# Substitutions in a minibinder against a Dorea RNase H domain protein

The starting design is an 88-residue minibinder against an RNase H type-1 domain-containing protein from Dorea.

Target sequence: MFRVDIYIVTKCSSNSKTLGKYGFVCTCAKKSGEIGKIQDTGQIKGTRHETEVKAITEALSRLNQSCEVHIHCEDTFVVNMIDYRIYEWAGNDFRKTNGKPIANAEGWQKLWKKMQGHLIRMEKGRHNYSDEIRKIMEDT

Starting design: QNLKLDLTPEEQRQLLFEEGLQNLIRPMSKAQKAQAEKADGKTPEEQKAILLAAATTDEQKAKIEKLFAKYPGHSAGKGQFTEVNGRQ

The predicted pose of the binder on its target:
Amino acid sequence: MFRVDIYIVTKCSSNSKTLGKYGFVCTCAKKSGEIGKIQDTGQIKGTRHETEVKAITEALSRLNQSCEVHIHCEDTFVVNMIDYRIYEWAGNDFRKTNGKPIANAEGWQKLWKKMQGHLIRMEKGRHNYSDEIRKIMEDT
Amino acid sequence: QNLKLDLTPEEQRQLLFEEGLQNLIRPMSKAQKAQAEKADGKTPEEQKAILLAAATTDEQKAKIEKLFAKYPGHSAGKGQFTEVNGRQ
């Protein structure tokens, strides 16, 4: 199976909406044996969780084909929502049982759209690119 | 900057079959999932039969029929019946 690894770092100092910075690295082992690698950074006015959701969404947007994607993400709340809750939300138009939208419904809906066609595997905890990505984010 | 992948059309179809399979299994009960895991390593026909036996509603059975009809001759790779929502 053709596998991509995505490594996410976010920096947001507040639970309220502030300038959230993120960075990611996407890697794959090509059939030739060459390692494909891209990286980028960005920012969003949002909470810590909203910034993480945006980062994952943007990283997925950089893939030109459906594949098996391992997403390395340190935000355990976001990992748990992607593993379980997002499928329930998508089945209910990203609304609560009372008909009102869930928190960050637009962000989760955009992420859901980018997840389609991929086999998504969430990997929580520290990862090998954490320090490299933080350095890239500081230089931007 | 985009990461360029080089999957063949056949590799893409296999991935889409496996995504469809995980979407079908994910809402199953724990008991149904345990039954579905018996399909691991089986032929396409055996996997379909095991999944149909695990299904408890006409909706589930119809989804299984549609999936295997869309991807004839496909079977899920080893471990795919135990992989749900990115579990390790």

The binder's N-terminal loop lies along the target's strands, with binder L3 nestled among target V4, C26, C28, I38 and L63, and binder L5 close by. The binder's first helix runs from target K31 past L119 to Y87, while its fifth helix reaches target R121.

All structures and binding changes here are computed by a model, not measured. Each mutant alters the binder and is compared with the baseline, the best design so far.

## L16→Q and E83→A

The L16→Q, E83→A mutant is predicted to bind the target better. In the first helix, L16 only grazes target S66 and G117, and glutamine finds no lasting partner. In the fifth, alanine gives up E83's salt bridge to target R121. Elsewhere, hydrogen bonds form from binder N85 to target Y87 and between the backbones of binder L3 and target N64. Neither substitution can take sole credit, and both enter the baseline.

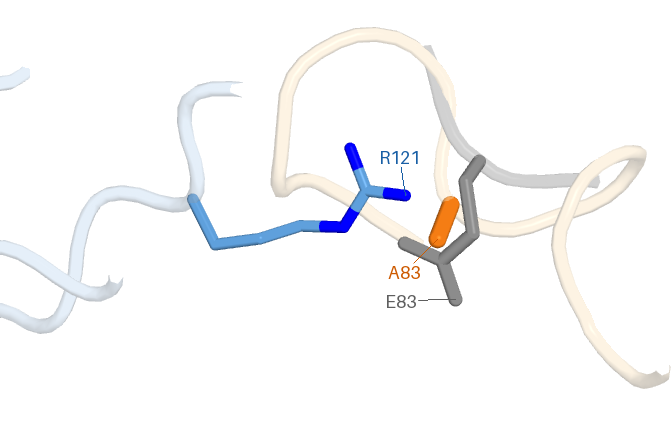
E83→A beside target R121, with the old side chain gray, the new one orange and target residues blue. Dashes in these pictures mark polar contacts in a single prediction; the text follows the consensus of the predictions, so the two can differ.

## D6→Y and R26→I

With D6→Y and R26→I, the binder is expected to bind far less avidly. In the baseline, loop residue D6 hydrogen-bonds to target K31 and Q65, while R26 in the first helix rests against target Y87. The mutant cannot be placed reliably, so the damage cannot be traced to either substitution. Both are dropped.

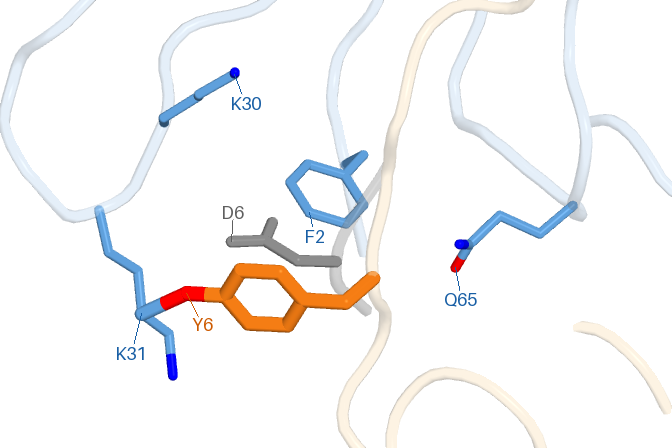
D6→Y with target F2, K30, K31 and Q65.

## E18→L

Given E18→L, the modelled binder binds far less readily. This first-helix position trades packing against target M1 for a glancing contact with target L119. Despite some new contacts elsewhere, binder L15 leaves target L119, and binder Q80 and N85 lose hydrogen bonds to target R121 and Y87. Those losses may outweigh what a loosely seated leucine offers. The baseline stays.

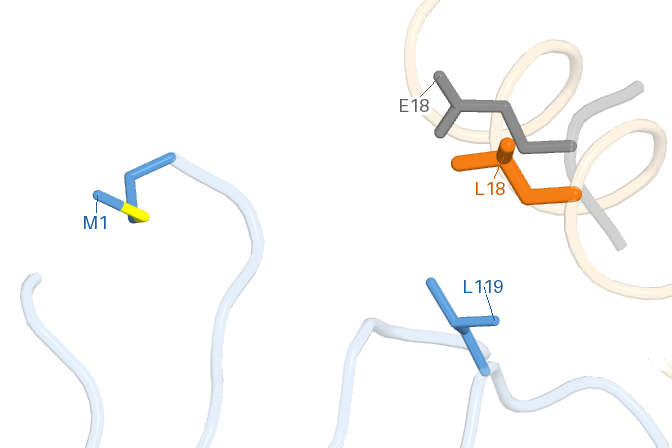
E18→L with target M1 and L119.

## L3→F and N85→L

Predicted affinity following L3→F and N85→L falls sharply. L3 fills a largely hydrophobic pocket and pairs its backbone with target R62 and N64, while N85 in the fifth helix hydrogen-bonds to target Y87. Phenylalanine may crowd the pocket, and leucine's side chain cannot hydrogen-bond, but no trustworthy pose emerges to check either idea. Neither is kept.

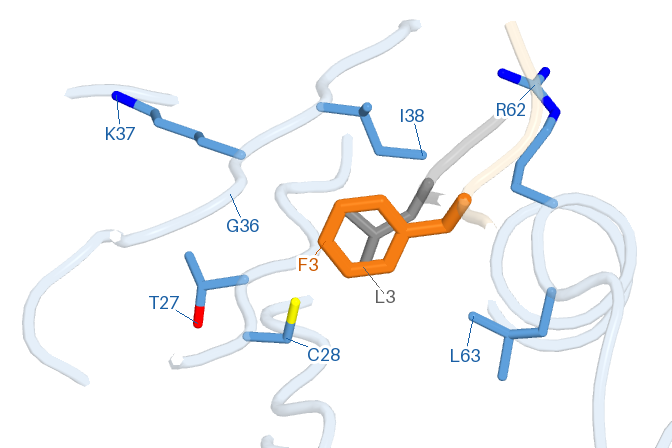
L3→F among target T27, C28, G36, K37, I38, R62 and L63.

## N85→I

The N85→I mutant is predicted to bind worse. Asparagine both hydrogen-bonds to and leans on target Y87, whereas isoleucine only brushes target D83. Binder Q22 takes up contact with target Y87, but binder L15 loses target L119. A polar amide seems to suit this spot better than a branched hydrocarbon, and N85 stays.

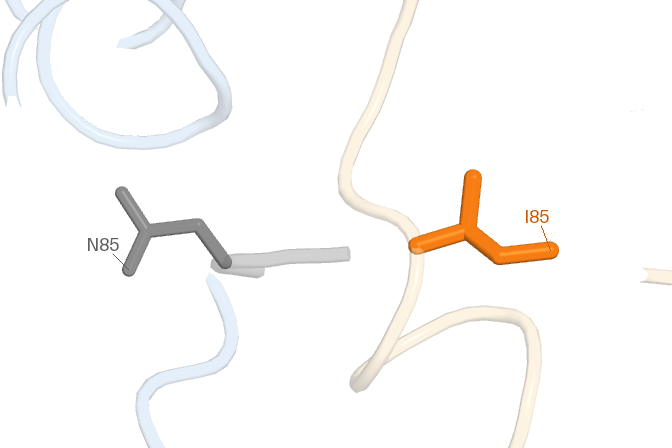
N85→I, with the old binder laid onto the new pose and no target residue close enough to draw.

## N2→W and K4→L

With N2→W and K4→L, the binder is expected to bind much less avidly. These loop positions flank L3: N2 lies against target R62, and K4 skims target K30 and N64. Hydrophobic replacements might disturb how the loop settles, though the mutant's placement is too uncertain to tell. The baseline is unchanged.

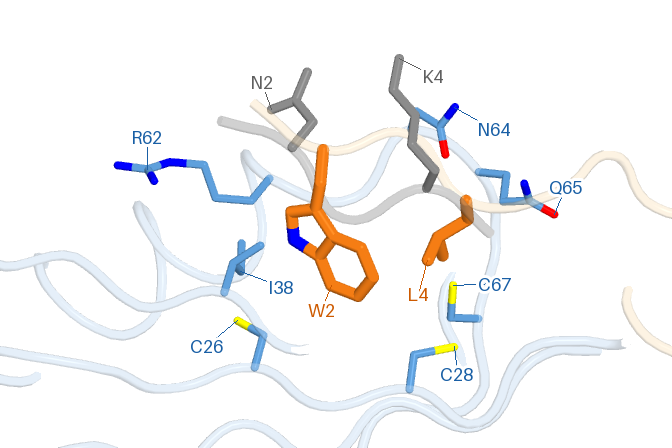
N2→W and K4→L with target C26, C28, I38, R62, N64, Q65 and C67.

## E19→G

Given E19→G, the modelled binder binds more readily. E19, in the first helix, hydrogen-bonds to the backbone of target G117, while glycine merely grazes target H118 and L119. Binder D6, Q12 and L15 gain packing against target K30, Q65 and E68, respectively, although the binder's loop loses its backbone bonds to target N64.

Glycine usually costs helix stability, but removing a side chain here may let the helix settle better against the target. G19 joins the baseline.

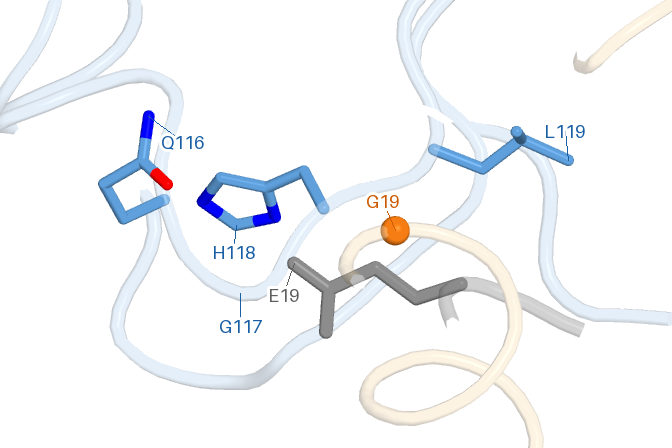
E19→G with target Q116, G117, H118 and L119.

## N2→G and R26→L

Computed affinity following N2→G and R26→L drops steeply. In this baseline, R26 forms a salt bridge with target D83 and hydrogen-bonds to its backbone. Leucine loses both, keeping only the packing against target Y87. Glycine at position 2 meanwhile loosens contact with target R62. Lost charge pairing and a floppier loop could each contribute, and neither substitution is kept.

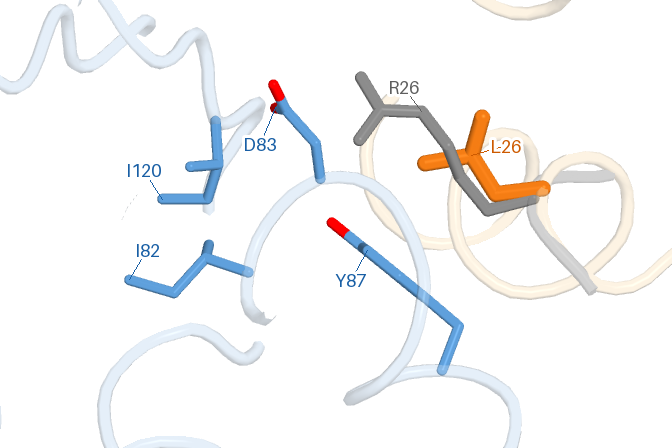
R26→L with target I82, D83, Y87 and I120.

## E18→L alongside G19

This time the E18→L mutant is predicted to bind better. Glutamate scarcely reaches target L119, whereas leucine packs against it, a good hydrophobic match. Binder A83 also meets target L119, and binder D6 gains a backbone hydrogen bond to target Q65, though binder Q16 loses its bond to target S66.

The earlier E18→L mutant differs only in having E19, so the leucine's value depends on its neighbour, perhaps because glycine lets it approach the target. L18 is carried forward.

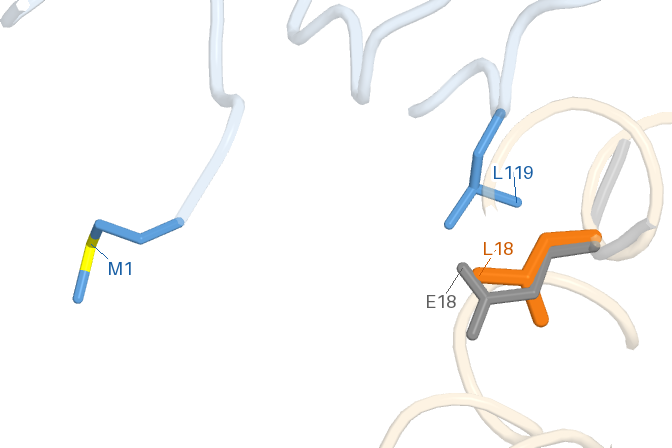
E18→L with target M1 and L119.

## T8→I

With T8→I, the binder is expected to bind much as before. Either side chain at this loop position only brushes target K31, so the extra hydrophobic surface probably has little to cover. T8 stays.

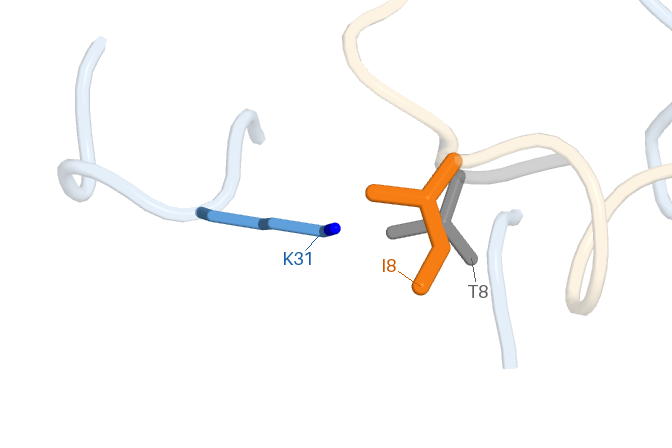
T8→I beside target K31.

## R26→W

Given R26→W, the modelled binder binds less readily. Tryptophan still touches target Y87 and hydrogen-bonds to the backbone of target D83, but cannot form the salt bridge. Binder L18 and Q22 also lose packing against target L119 and Y87, respectively. Aromatic bulk appears a poor exchange for positive charge, and R26 remains.

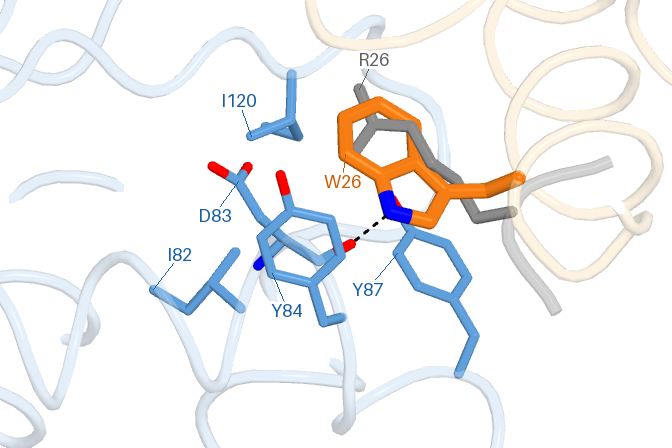
R26→W with target I82, D83, Y84, Y87 and I120.

## E11→Y

Predicted affinity following E11→Y decreases. This first-helix position swaps a salt bridge with target K31 for packing against target M1. Binder D6 also loses its hydrogen bonds to that lysine, suggesting that the charge pair helps organize the neighbouring loop. E11 is retained.

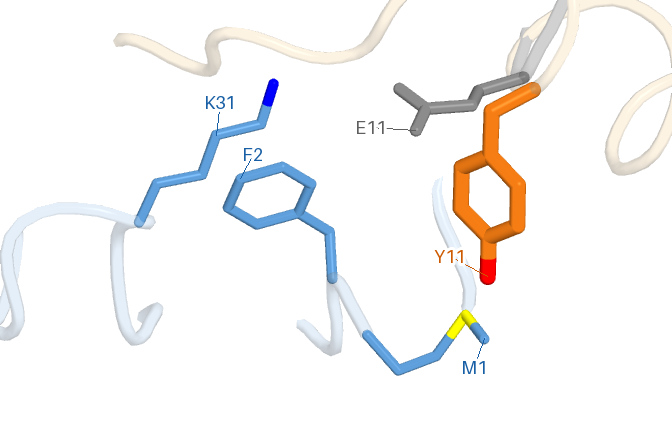
E11→Y with target M1, F2 and K31.

## N2→E and R26→K

The N2→E, R26→K mutant is predicted to bind about the same. Lysine reproduces arginine's salt bridge and hydrogen bond with target D83 and its packing against target Y87, supporting the idea that charge matters here. Glutamate at position 2 touches target R62 more lightly than asparagine does. The baseline stands.

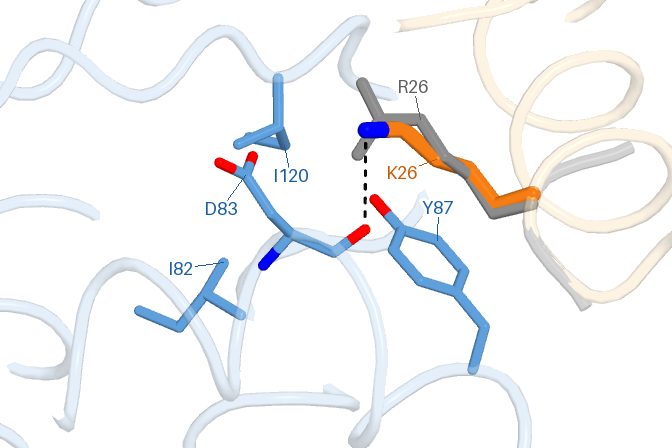
R26→K with target I82, D83, Y87 and I120.

## L7→I

With L7→I, the binder is expected to bind about as avidly. Both isomers pack against target F2 from the binder's loop. Isoleucine trades a backbone hydrogen bond to target Q65 for packing, binder Q12 gains target S66, and binder L5 loses target V4 and C67. The shifts may roughly cancel, and L7 stays.

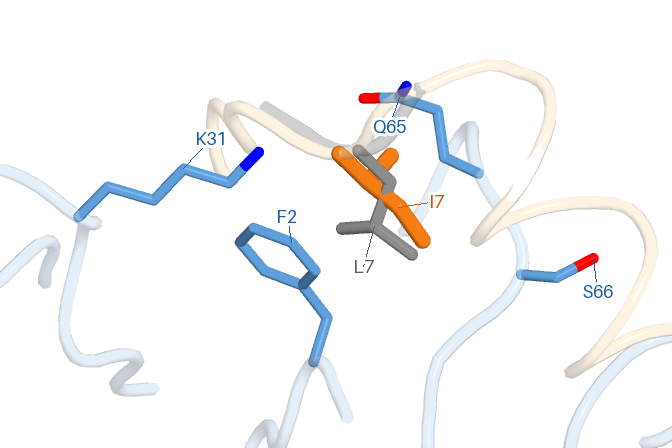
L7→I with target F2, K31, Q65 and S66.

## P27→T

Given P27→T, the modelled binder binds about as readily as before. Just past the first helix, either residue rests on target Y87. Binder R26 shifts its hydrogen bond from the backbone of target D83 to target Y87, apparently an even trade. P27 remains.

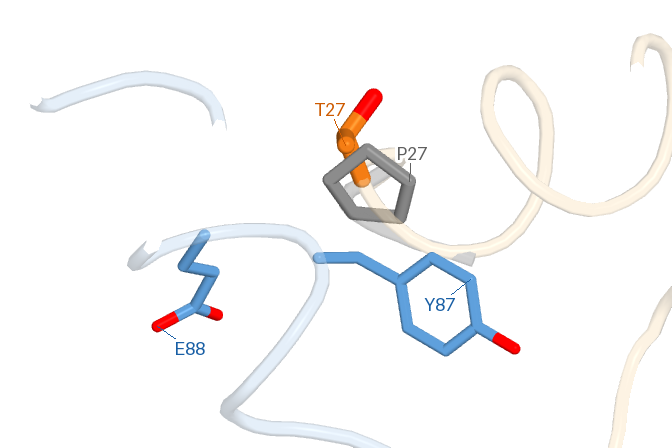
P27→T with target Y87 and E88.

## V84→L

Computed affinity following V84→L is essentially maintained. From the fifth helix, valine and leucine alike only skim target L119, so the longer side chain seems to add nothing. The baseline keeps V84.

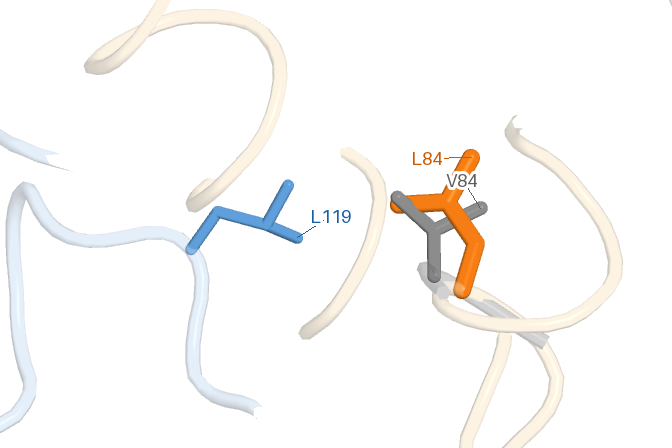
V84→L beside target L119.

## The final design and what the target wants

The best design carries L16→Q, E18→L, E19→G and E83→A, and is predicted to bind far better than the start, with a confidently modelled interface.

Final sequence: QNLKLDLTPEEQRQLQFLGGLQNLIRPMSKAQKAQAEKADGKTPEEQKAILLAAATTDEQKAKIEKLFAKYPGHSAGKGQFTAVNGRQ

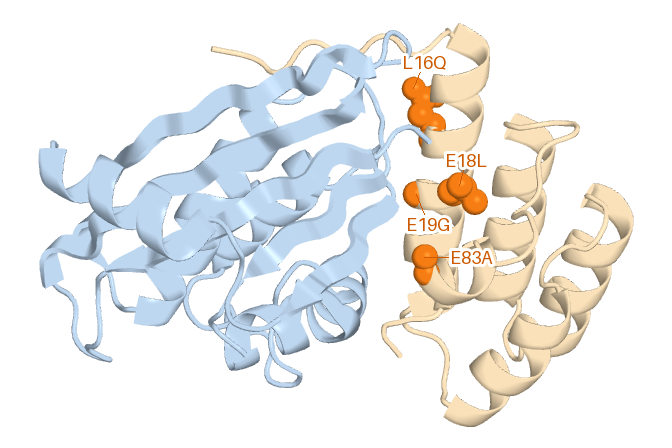
The whole final complex, with the target pale blue, the binder pale orange and side chains that differ from the start as orange spheres.

The predictions favor an N-terminal loop that sets binder L3 and L5 against the hydrophobic surface around target V4 and C28, secured by backbone hydrogen bonds from binder L3, D6 and L7. Along the first helix, they favor a charge pair near each end: an acid at binder position 11 for target K31, and arginine or probably lysine at 26 for target D83. Between these, binder L15 and Q22 supply packing, and leucine at 18 suits target L119 when position 19 is glycine rather than glutamate.

Binder positions 7, 8, 27 and 84 tolerate the substitutions tried without predicted gain. The predictions argue against uncharged replacements at 11 or 26 and hydrophobic ones at 85. Bulky aromatics at 2, 3 or 6 also look risky, although that evidence comes only from paired substitutions.